The target is a PIN domain-containing protein from Candidatus Desantisbacteria.

Target sequence: MLVIDTDVLSIHHIFTGDKRYKKNKEFLSMVKTKESYTTIFNLLELCGILATVGDKKQVEELYRMYFASEEIKLLLPSTIDKVSNISWSEISEEMLEIIKRGTRFGDASILWICEEHDVKYFITWNIRHYEGKTSIQCFTPEQFLNNTKGLKR

Starting minibinder sequence: GKYTRPKVLFTGKMYIKYLGKVDEDDENYDDVMEEAEELMEYAAENYPDDPELLNELDEALEEVARENPEKAKIVYDRGKKILDKHLPQ

The two are predicted to dock like this:
């Protein structure tokens, strides 16, 4: 299972003039055939970025695109779907433990979902936000492309 | 399919807007244009009976042509050629 961070998606959808766009597109094309995901918190963060520069209709269209997506699927907190006795105090304490690793709320919310789902790879241009904060293996899109191409046998 | 209706709608419109704002020598122009054309072709071939989708893409083309006629000329001309062969008169 592979999870794609907000910055990868924002270059693809919003900041298409970024010099990393071409490498970003190559990565996304390669992972179409894999179990590729983003979290609901990544999607909401992405929607928030678009909302600062766009209109309400575009934000809603982005949101609906990911709920209908078969290429990049959404990870939701599995605890919300499973147990009727889940408390916000339990959820907030789990997130707090991640925050105590030195992460801000946004990053902590993403890791909270990812660590629940046995995520193997987390793909971000901003590796330094996550180094030492999780046991999940992190790559940039470029690093993942190079590693995967070298492992093709 | 290859592209869902929401992807064609959102990504198609965002890429048309980008192509209407930048010069042809922008480093990502050709890659974005290729994707925009592919999305519009996909819409015309796979959603021919969806006038709302096709109209949304057409309106995005008209908007960029209105805002920046010089910069938007290429995406407008190519987009209209793609969409018009599938739109009834």
């Amino acid at each position: 299972m592979l999870v794609i961070d907000t910055d990868v998606l924002s270059i693809h959808h919003i900041f298409t003039g970024d010099k990393r766009y071409k490498k970003n597109k190559e990565f996304l094309s390669m992972v179409k055939t894999k179990e590729s995901y983003t979290t609901i918190f990544n999607l909401l963060e992405l929607c928030g970025i678009l909302a600062t520069v766009g209109d309400k209709k575009q934000v809603e269209e982005l949101y609906r695109m990911y709920f209908a997506s078969e290429e990049i699927k959404l990870l939701l907190p599995s605890t919300i779907d499973k147990v009727s006795n889940i408390s916000w105090s339990e959820i907030s304490e789990e997130m707090l433990e991640i925050i105590k690793r030195g992460t801000r709320f946004g990053d902590a919310s993403i890791l909270w979902i990812c660590e629940e789902h046995d995520v193997k790879y987390f793909i971000t241009w901003n590796i330094r936000h996550y180094e030492g904060k999780t046991s999940i293996q992190c790559f940039t899109p470029e690093q993942f492309l190079n590693n995967t191409k070298g492992l093709k046998r | 399919g290859k592209y869902t209706r929401p992807k064609v709608l959102f990504t198609g419109k965002m890429y048309i807007k980008y192509l209407g704002k930048v010069d042809e020598d922008d480093e990502n122009y050709d890659d974005v244009m290729e994707e925009a054309e592919e999305l519009m072709e996909y819409a015309a071939e796979n959603y021919p009976d969806d006038p709302e989708l096709l109209n949304e893409l057409d309106e995005a083309l008209e908007e960029v042509a209105r805002e920046n006629p010089e910069k938007a000329k290429i995406v407008y001309d190519r987009g209209k050629k793609i969409l018009d062969k599938h739109l009834p008169q």

Every structure and binding outcome here comes from computation, not from experiment.

## Mutant 1: Y15R

What does Y15R do to binding?

Prediction: It greatly impairs binding. Tyr15, in the binder's first helix, rests against target Thr16 and Tyr21 and hydrogen-bonds to Tyr21 and the backbone of His12. The mutant has no reliable pose, so we cannot see what arginine keeps. It can also donate hydrogen bonds, and the old contacts alone do not explain the drop.

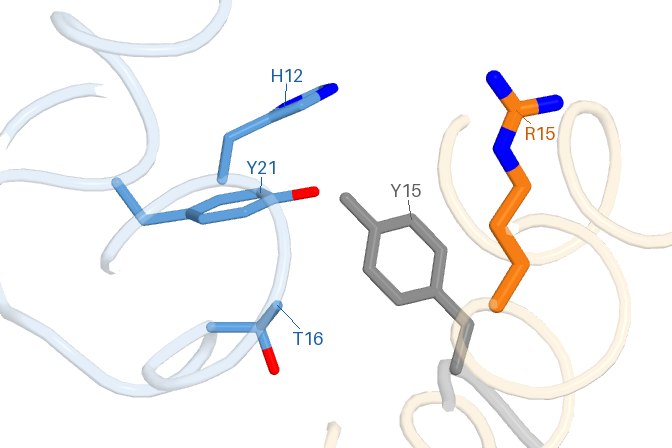
Y15R beside target His12, Thr16 and Tyr21, with the old side chain in gray, the new one in orange and target residues in blue. Only one of the repeated predictions is pictured each time, with dashes for its possible hydrogen bonds; only those that persist from model to model count as bonds in the text.

## Mutant 2: K13Y

Would swapping the best design so far for K13Y improve our binder?

Prediction: No, it is a setback. Binder Lys13, also in the first helix, forms a salt bridge with target Glu61 while lying near the like charge of Lys57. Tyrosine removes both the attraction and the repulsion. That may be a poor trade in this sequence, though the mutant's placement is too uncertain to tell.

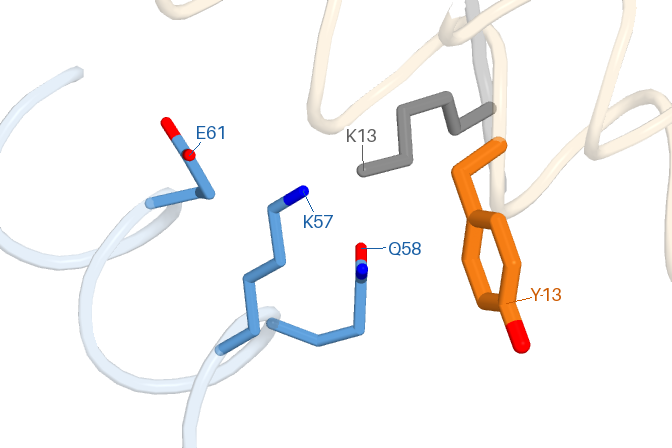
K13Y with target Lys57, Gln58 and Glu61.

## Mutant 3: V8I

Does V8I strengthen or weaken the complex?

Prediction: It does neither to any clear degree. Binder position 8 lies in the first helix, but neither valine nor the slightly larger isoleucine keeps in contact with the target.

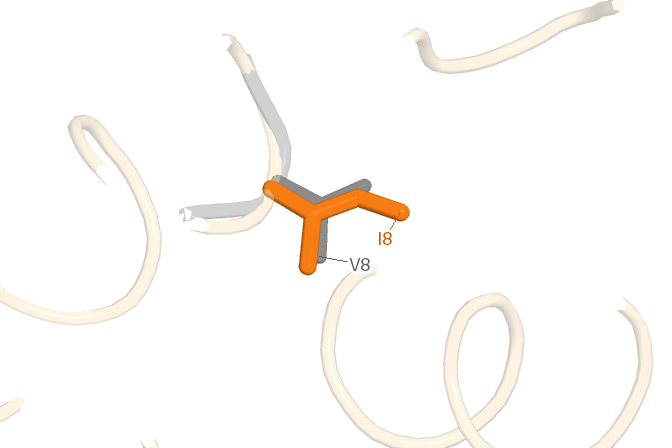
V8I, with no target residue near enough to show.

## Mutant 4: Y18E

Would the binder bind better or worse after Y18E?

Prediction: Much worse. Tyr18 of the binder's first helix lies against Thr16 and Gly17 in a target loop, and with glutamate no dependable pose emerges. A broad ring can cover the exposed backbone around a glycine, whereas a smaller, charged side chain probably covers it poorly and prefers water.

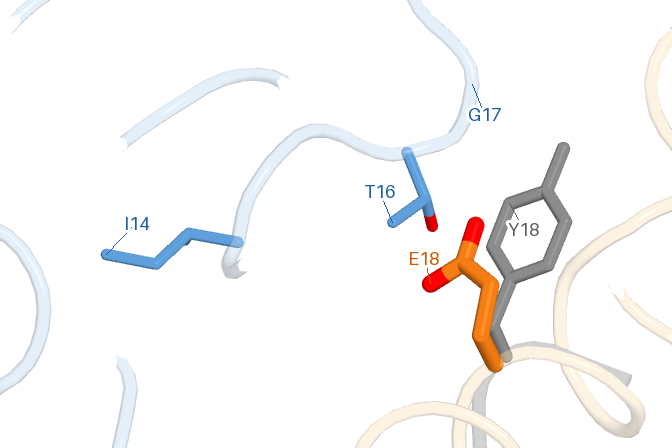
Y18E laid onto the earlier design's pose, with target Ile14, Thr16 and Gly17.

## Mutant 5: K85E

Compared with the best design so far, does K85E improve binding?

Prediction: No, binding is on a par. The charge reverses in the binder's fourth helix, where neither residue steadily touches the target. Elsewhere, binder Met14 comes to rest on target Leu50, with no evident benefit.

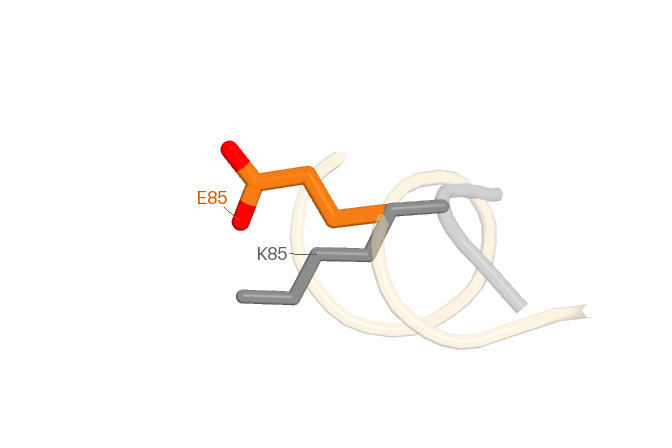
K85E, with no target residue close enough to draw.

## Mutant 6: F10T

Is F10T worth making?

Prediction: Probably not, as binding is expected to fall steeply. Phe10, in the binder's first helix, nestles among target His13, Leu50, Glu61, Leu62 and Met65. The leucines and methionine make this a largely hydrophobic site. Threonine is probably too short to fill it, and the mutant cannot be placed with confidence.

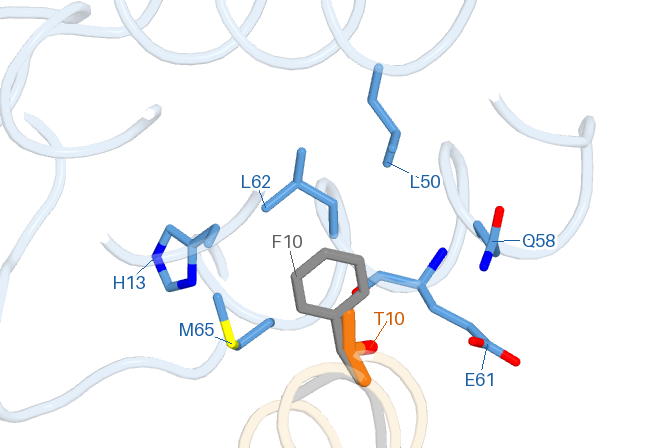
F10T laid onto the earlier design's pose, among target His13, Leu50, Gln58, Glu61, Leu62 and Met65.

## Mutant 7: E56P

What effect does E56P have on binding?

Prediction: It impairs binding. Glu56, in the binder's third helix, forms a salt bridge with target Lys57, although it also sits near the negative Glu61. Proline cannot make that bridge and tends to disturb helices. With the mutant's pose uncertain, either effect could contribute.

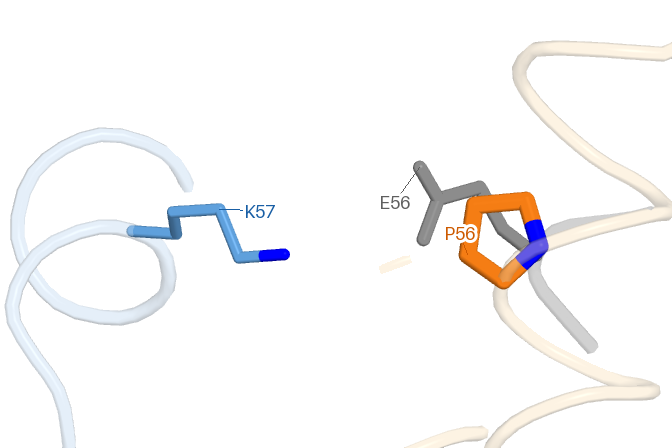
E56P with target Lys57.

## Mutant 8: E56V

Would E56V be an improvement on the best design so far?

Prediction: No, a setback, again without a trustworthy pose. Valine keeps the backbone hydrogen that proline lacks, yet it too loses ground. Both remove the binder's negative charge beside target Lys57, which suggests that this salt bridge outweighs the repulsion from Glu61.

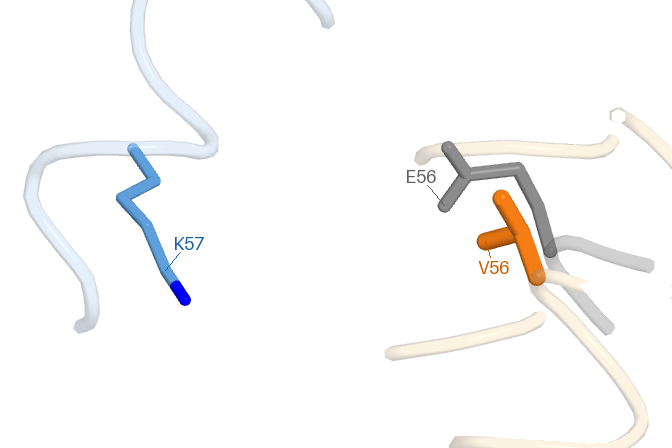
E56V with target Lys57.

## Mutant 9: F10A

Does F10A make the complex stronger or weaker?

Prediction: Far weaker. Alanine leaves only a methyl group where the binder's ring meets target Leu50, Leu62 and Met65, and no reliable pose results. Since polar threonine and nonpolar alanine both fare badly, the likely common cause is lost bulk.

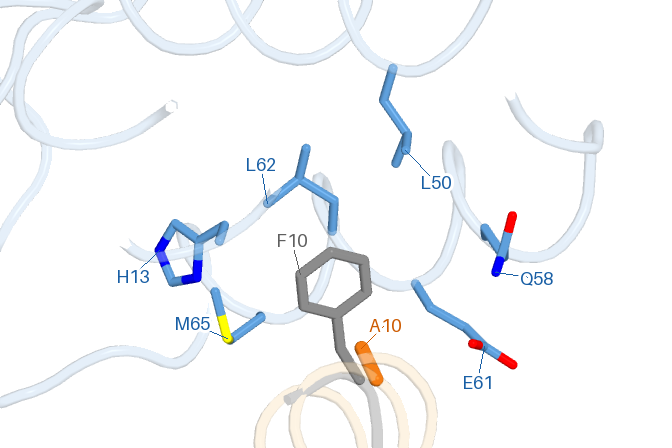
F10A laid onto the earlier design's pose, among target His13, Leu50, Gln58, Glu61, Leu62 and Met65.

## Mutant 10: K13Y/Y15R

Is binding better or worse after K13Y/Y15R?

Prediction: Better, although each edit alone is unfavorable. Binder Tyr13 now leans on target Gln58, giving up lysine's bridge to Glu61 along with its repulsion from Lys57. Binder Arg15 retains the hydrogen bonds to target Tyr21 and the His12 backbone and still touches Thr16, though it no longer packs against Tyr21.

Elsewhere, binder Glu35 gains a hydrogen bond to target Tyr21, and binder Glu56 is no longer close to target Glu61. A backbone hydrogen bond between binder Asp31 and target Lys25 disappears.

One edit removes a positive charge from the first helix and the other restores one, which may matter, but the contacts do not settle why they need each other. The credit belongs to the pair, and both edits are carried forward.

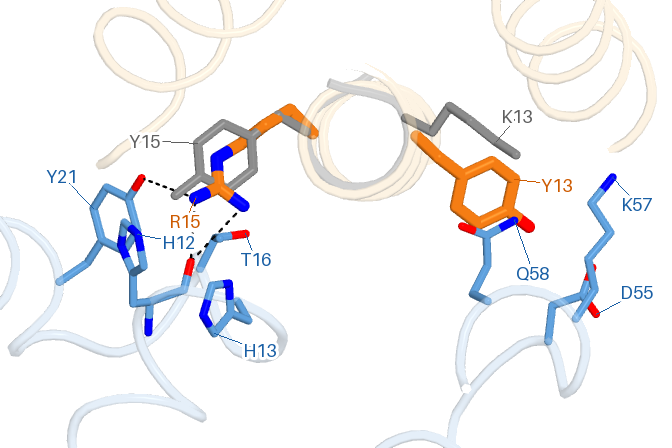
K13Y/Y15R with target residues including His12, Thr16, Tyr21, Lys57 and Gln58.

## Mutant 11: K2Y

Does K2Y bind more tightly than the best design so far?

Prediction: No, binding declines sharply. Lys2 sits in a loop at the start of the binder and only grazes target Glu71. Tyrosine would remove any attraction between those charges, but so faint a contact hardly explains the result, and the mutant's pose is too uncertain to help.

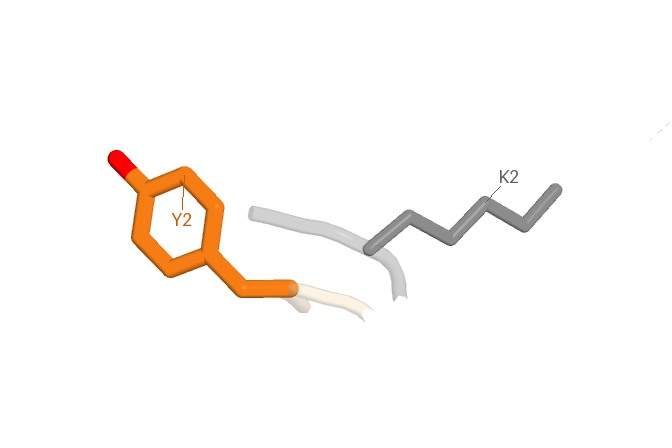
K2Y, with no target residue near enough to show.

## Mutant 12: R78K

Is R78K worth adopting?

Prediction: Not for binding, where little change is expected. The edit preserves a positive charge in the binder's fourth helix, and neither side chain has a lasting contact with the target.

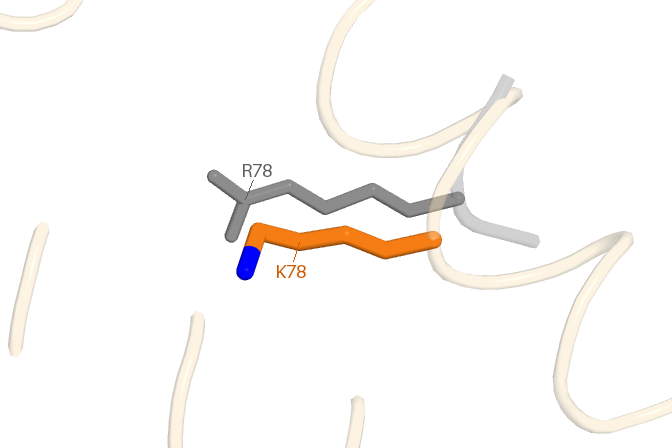
R78K, with no target residue close enough to draw.

## Mutant 13: L9M

How does L9M affect binding?

Prediction: It impairs binding severely. Leu9, in the binder's first helix, packs against target Glu61, and the methionine mutant has no dependable pose. A branched side chain may fit here better than a longer, more flexible one, but this contact does not account for so large a loss from so mild an edit.

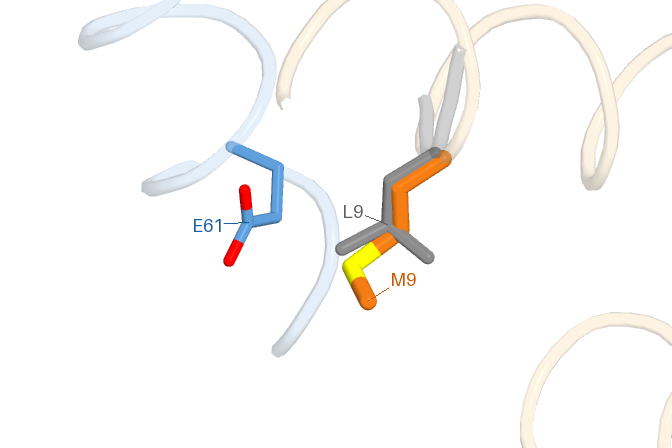
L9M with target Glu61.

## Mutant 14: E27G/E35R

Would replacing the best design so far with E27G/E35R be a step forward?

Prediction: No, it is a major setback, and the mutant cannot be placed reliably. Glu27, in a binder loop, just brushes target Lys19 and Lys22. Glu35, in the second helix, hydrogen-bonds to target Tyr21 and forms a salt bridge with Lys25.

Arginine would turn that attraction into repulsion, while glycine removes another negative charge and may loosen the loop. Both seem ill suited to this lysine-rich surface, but we cannot divide the blame between them.

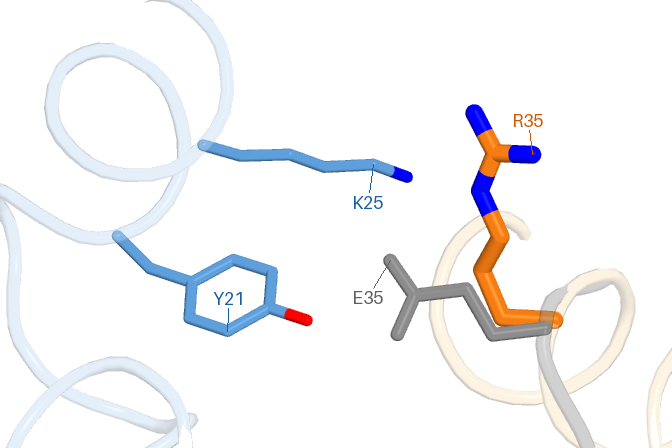
E35R laid onto the earlier design's pose, with target Tyr21 and Lys25.

## Mutant 15: P6E

Does P6E strengthen or weaken the complex?

Prediction: It strengthens it. In the best design so far, Pro6 of the binder's first helix touches target Met65. Glutamate keeps that contact and also reaches Ala68. No salt bridge appears, so the gain may come from the longer side chain lying along the target helix, or from a backbone freed of proline's constraint. P6E is carried forward.

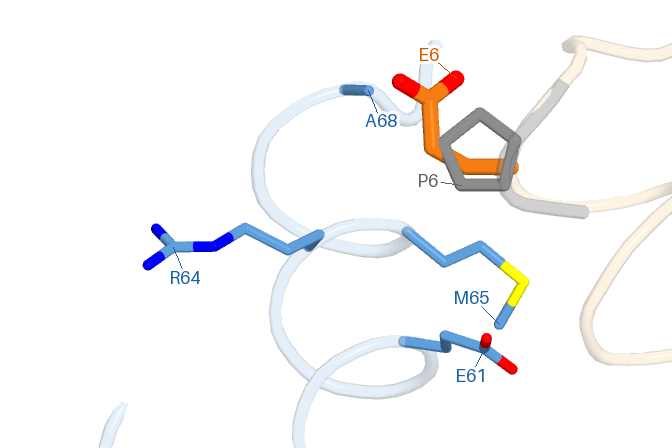
P6E with target Glu61, Arg64, Met65 and Ala68.

## Mutant 16: D31V

Would binding be better or worse with D31V?

Prediction: Better. Asp31, in the binder's second helix, forms a salt bridge with target Lys22. Valine gives this up and packs against Tyr21, Lys22 and Lys25. Lysine has a long hydrocarbon stem beneath its charge, and covering those stems and the tyrosine ring is plausibly worth more than an exposed ion pair. D31V is kept.

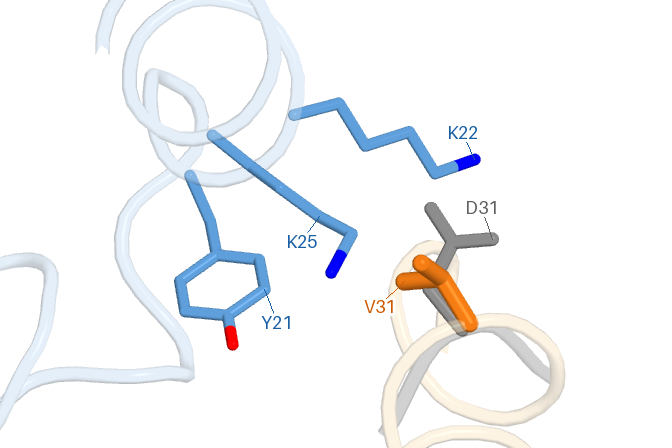
D31V with target Tyr21, Lys22 and Lys25.

## The final design

The best design overall carries P6E/K13Y/Y15R/D31V. It is predicted to bind far better than the starting design, and its interface is modelled with confidence.

Final sequence: GKYTREKVLFTGYMRIKYLGKVDEDDENYDVVMEEAEELMEYAAENYPDDPELLNELDEALEEVARENPEKAKIVYDRGKKILDKHLPQ

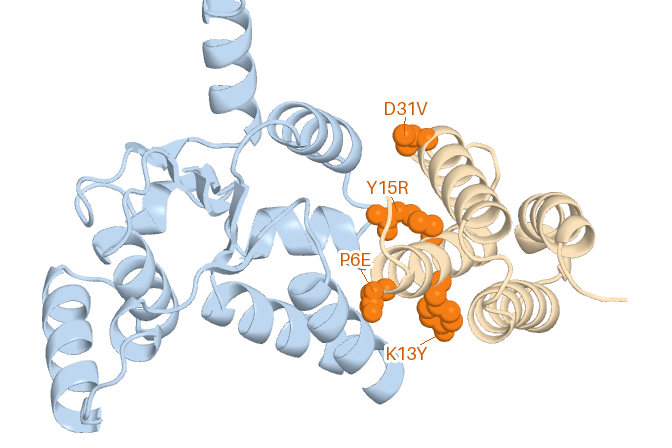
The final complex, with the target in pale blue, the binder in pale orange and the side chains that differ from the start as orange spheres.

## What this target wants from a binder

The predictions favor a first helix that sets a large hydrophobic side chain, Phe10, against target Leu50, Leu62 and Met65, and an aromatic one, Tyr18, over target Thr16 and Gly17. They also favor leucine at binder position 9 and glutamate over proline at 6. Binder Tyr13 and Arg15 help as a pair, the ring meeting target Gln58 and the arginine hydrogen-bonding to Tyr21 and the His12 backbone.

Around target Tyr21, Lys22 and Lys25, the favored second helix combines nonpolar packing from Val31 with an acidic Glu35. In the third helix, an acidic Glu56 suits target Lys57. Binder Lys7 bridges to target Glu71, Asn28 hydrogen-bonds to the target's loop backbone and Val32 rests on target Tyr21, though no mutant tests these three.

The predictions argue against shrinking binder Phe10, making position 18 acidic, removing the charge at 56, or introducing K13Y or Y15R alone. They also disfavor E27G/E35R and, for less clear reasons, K2Y and L9M. The edits tried at binder positions 8, 78 and 85, which make no steady target contact, leave predicted binding about where it was.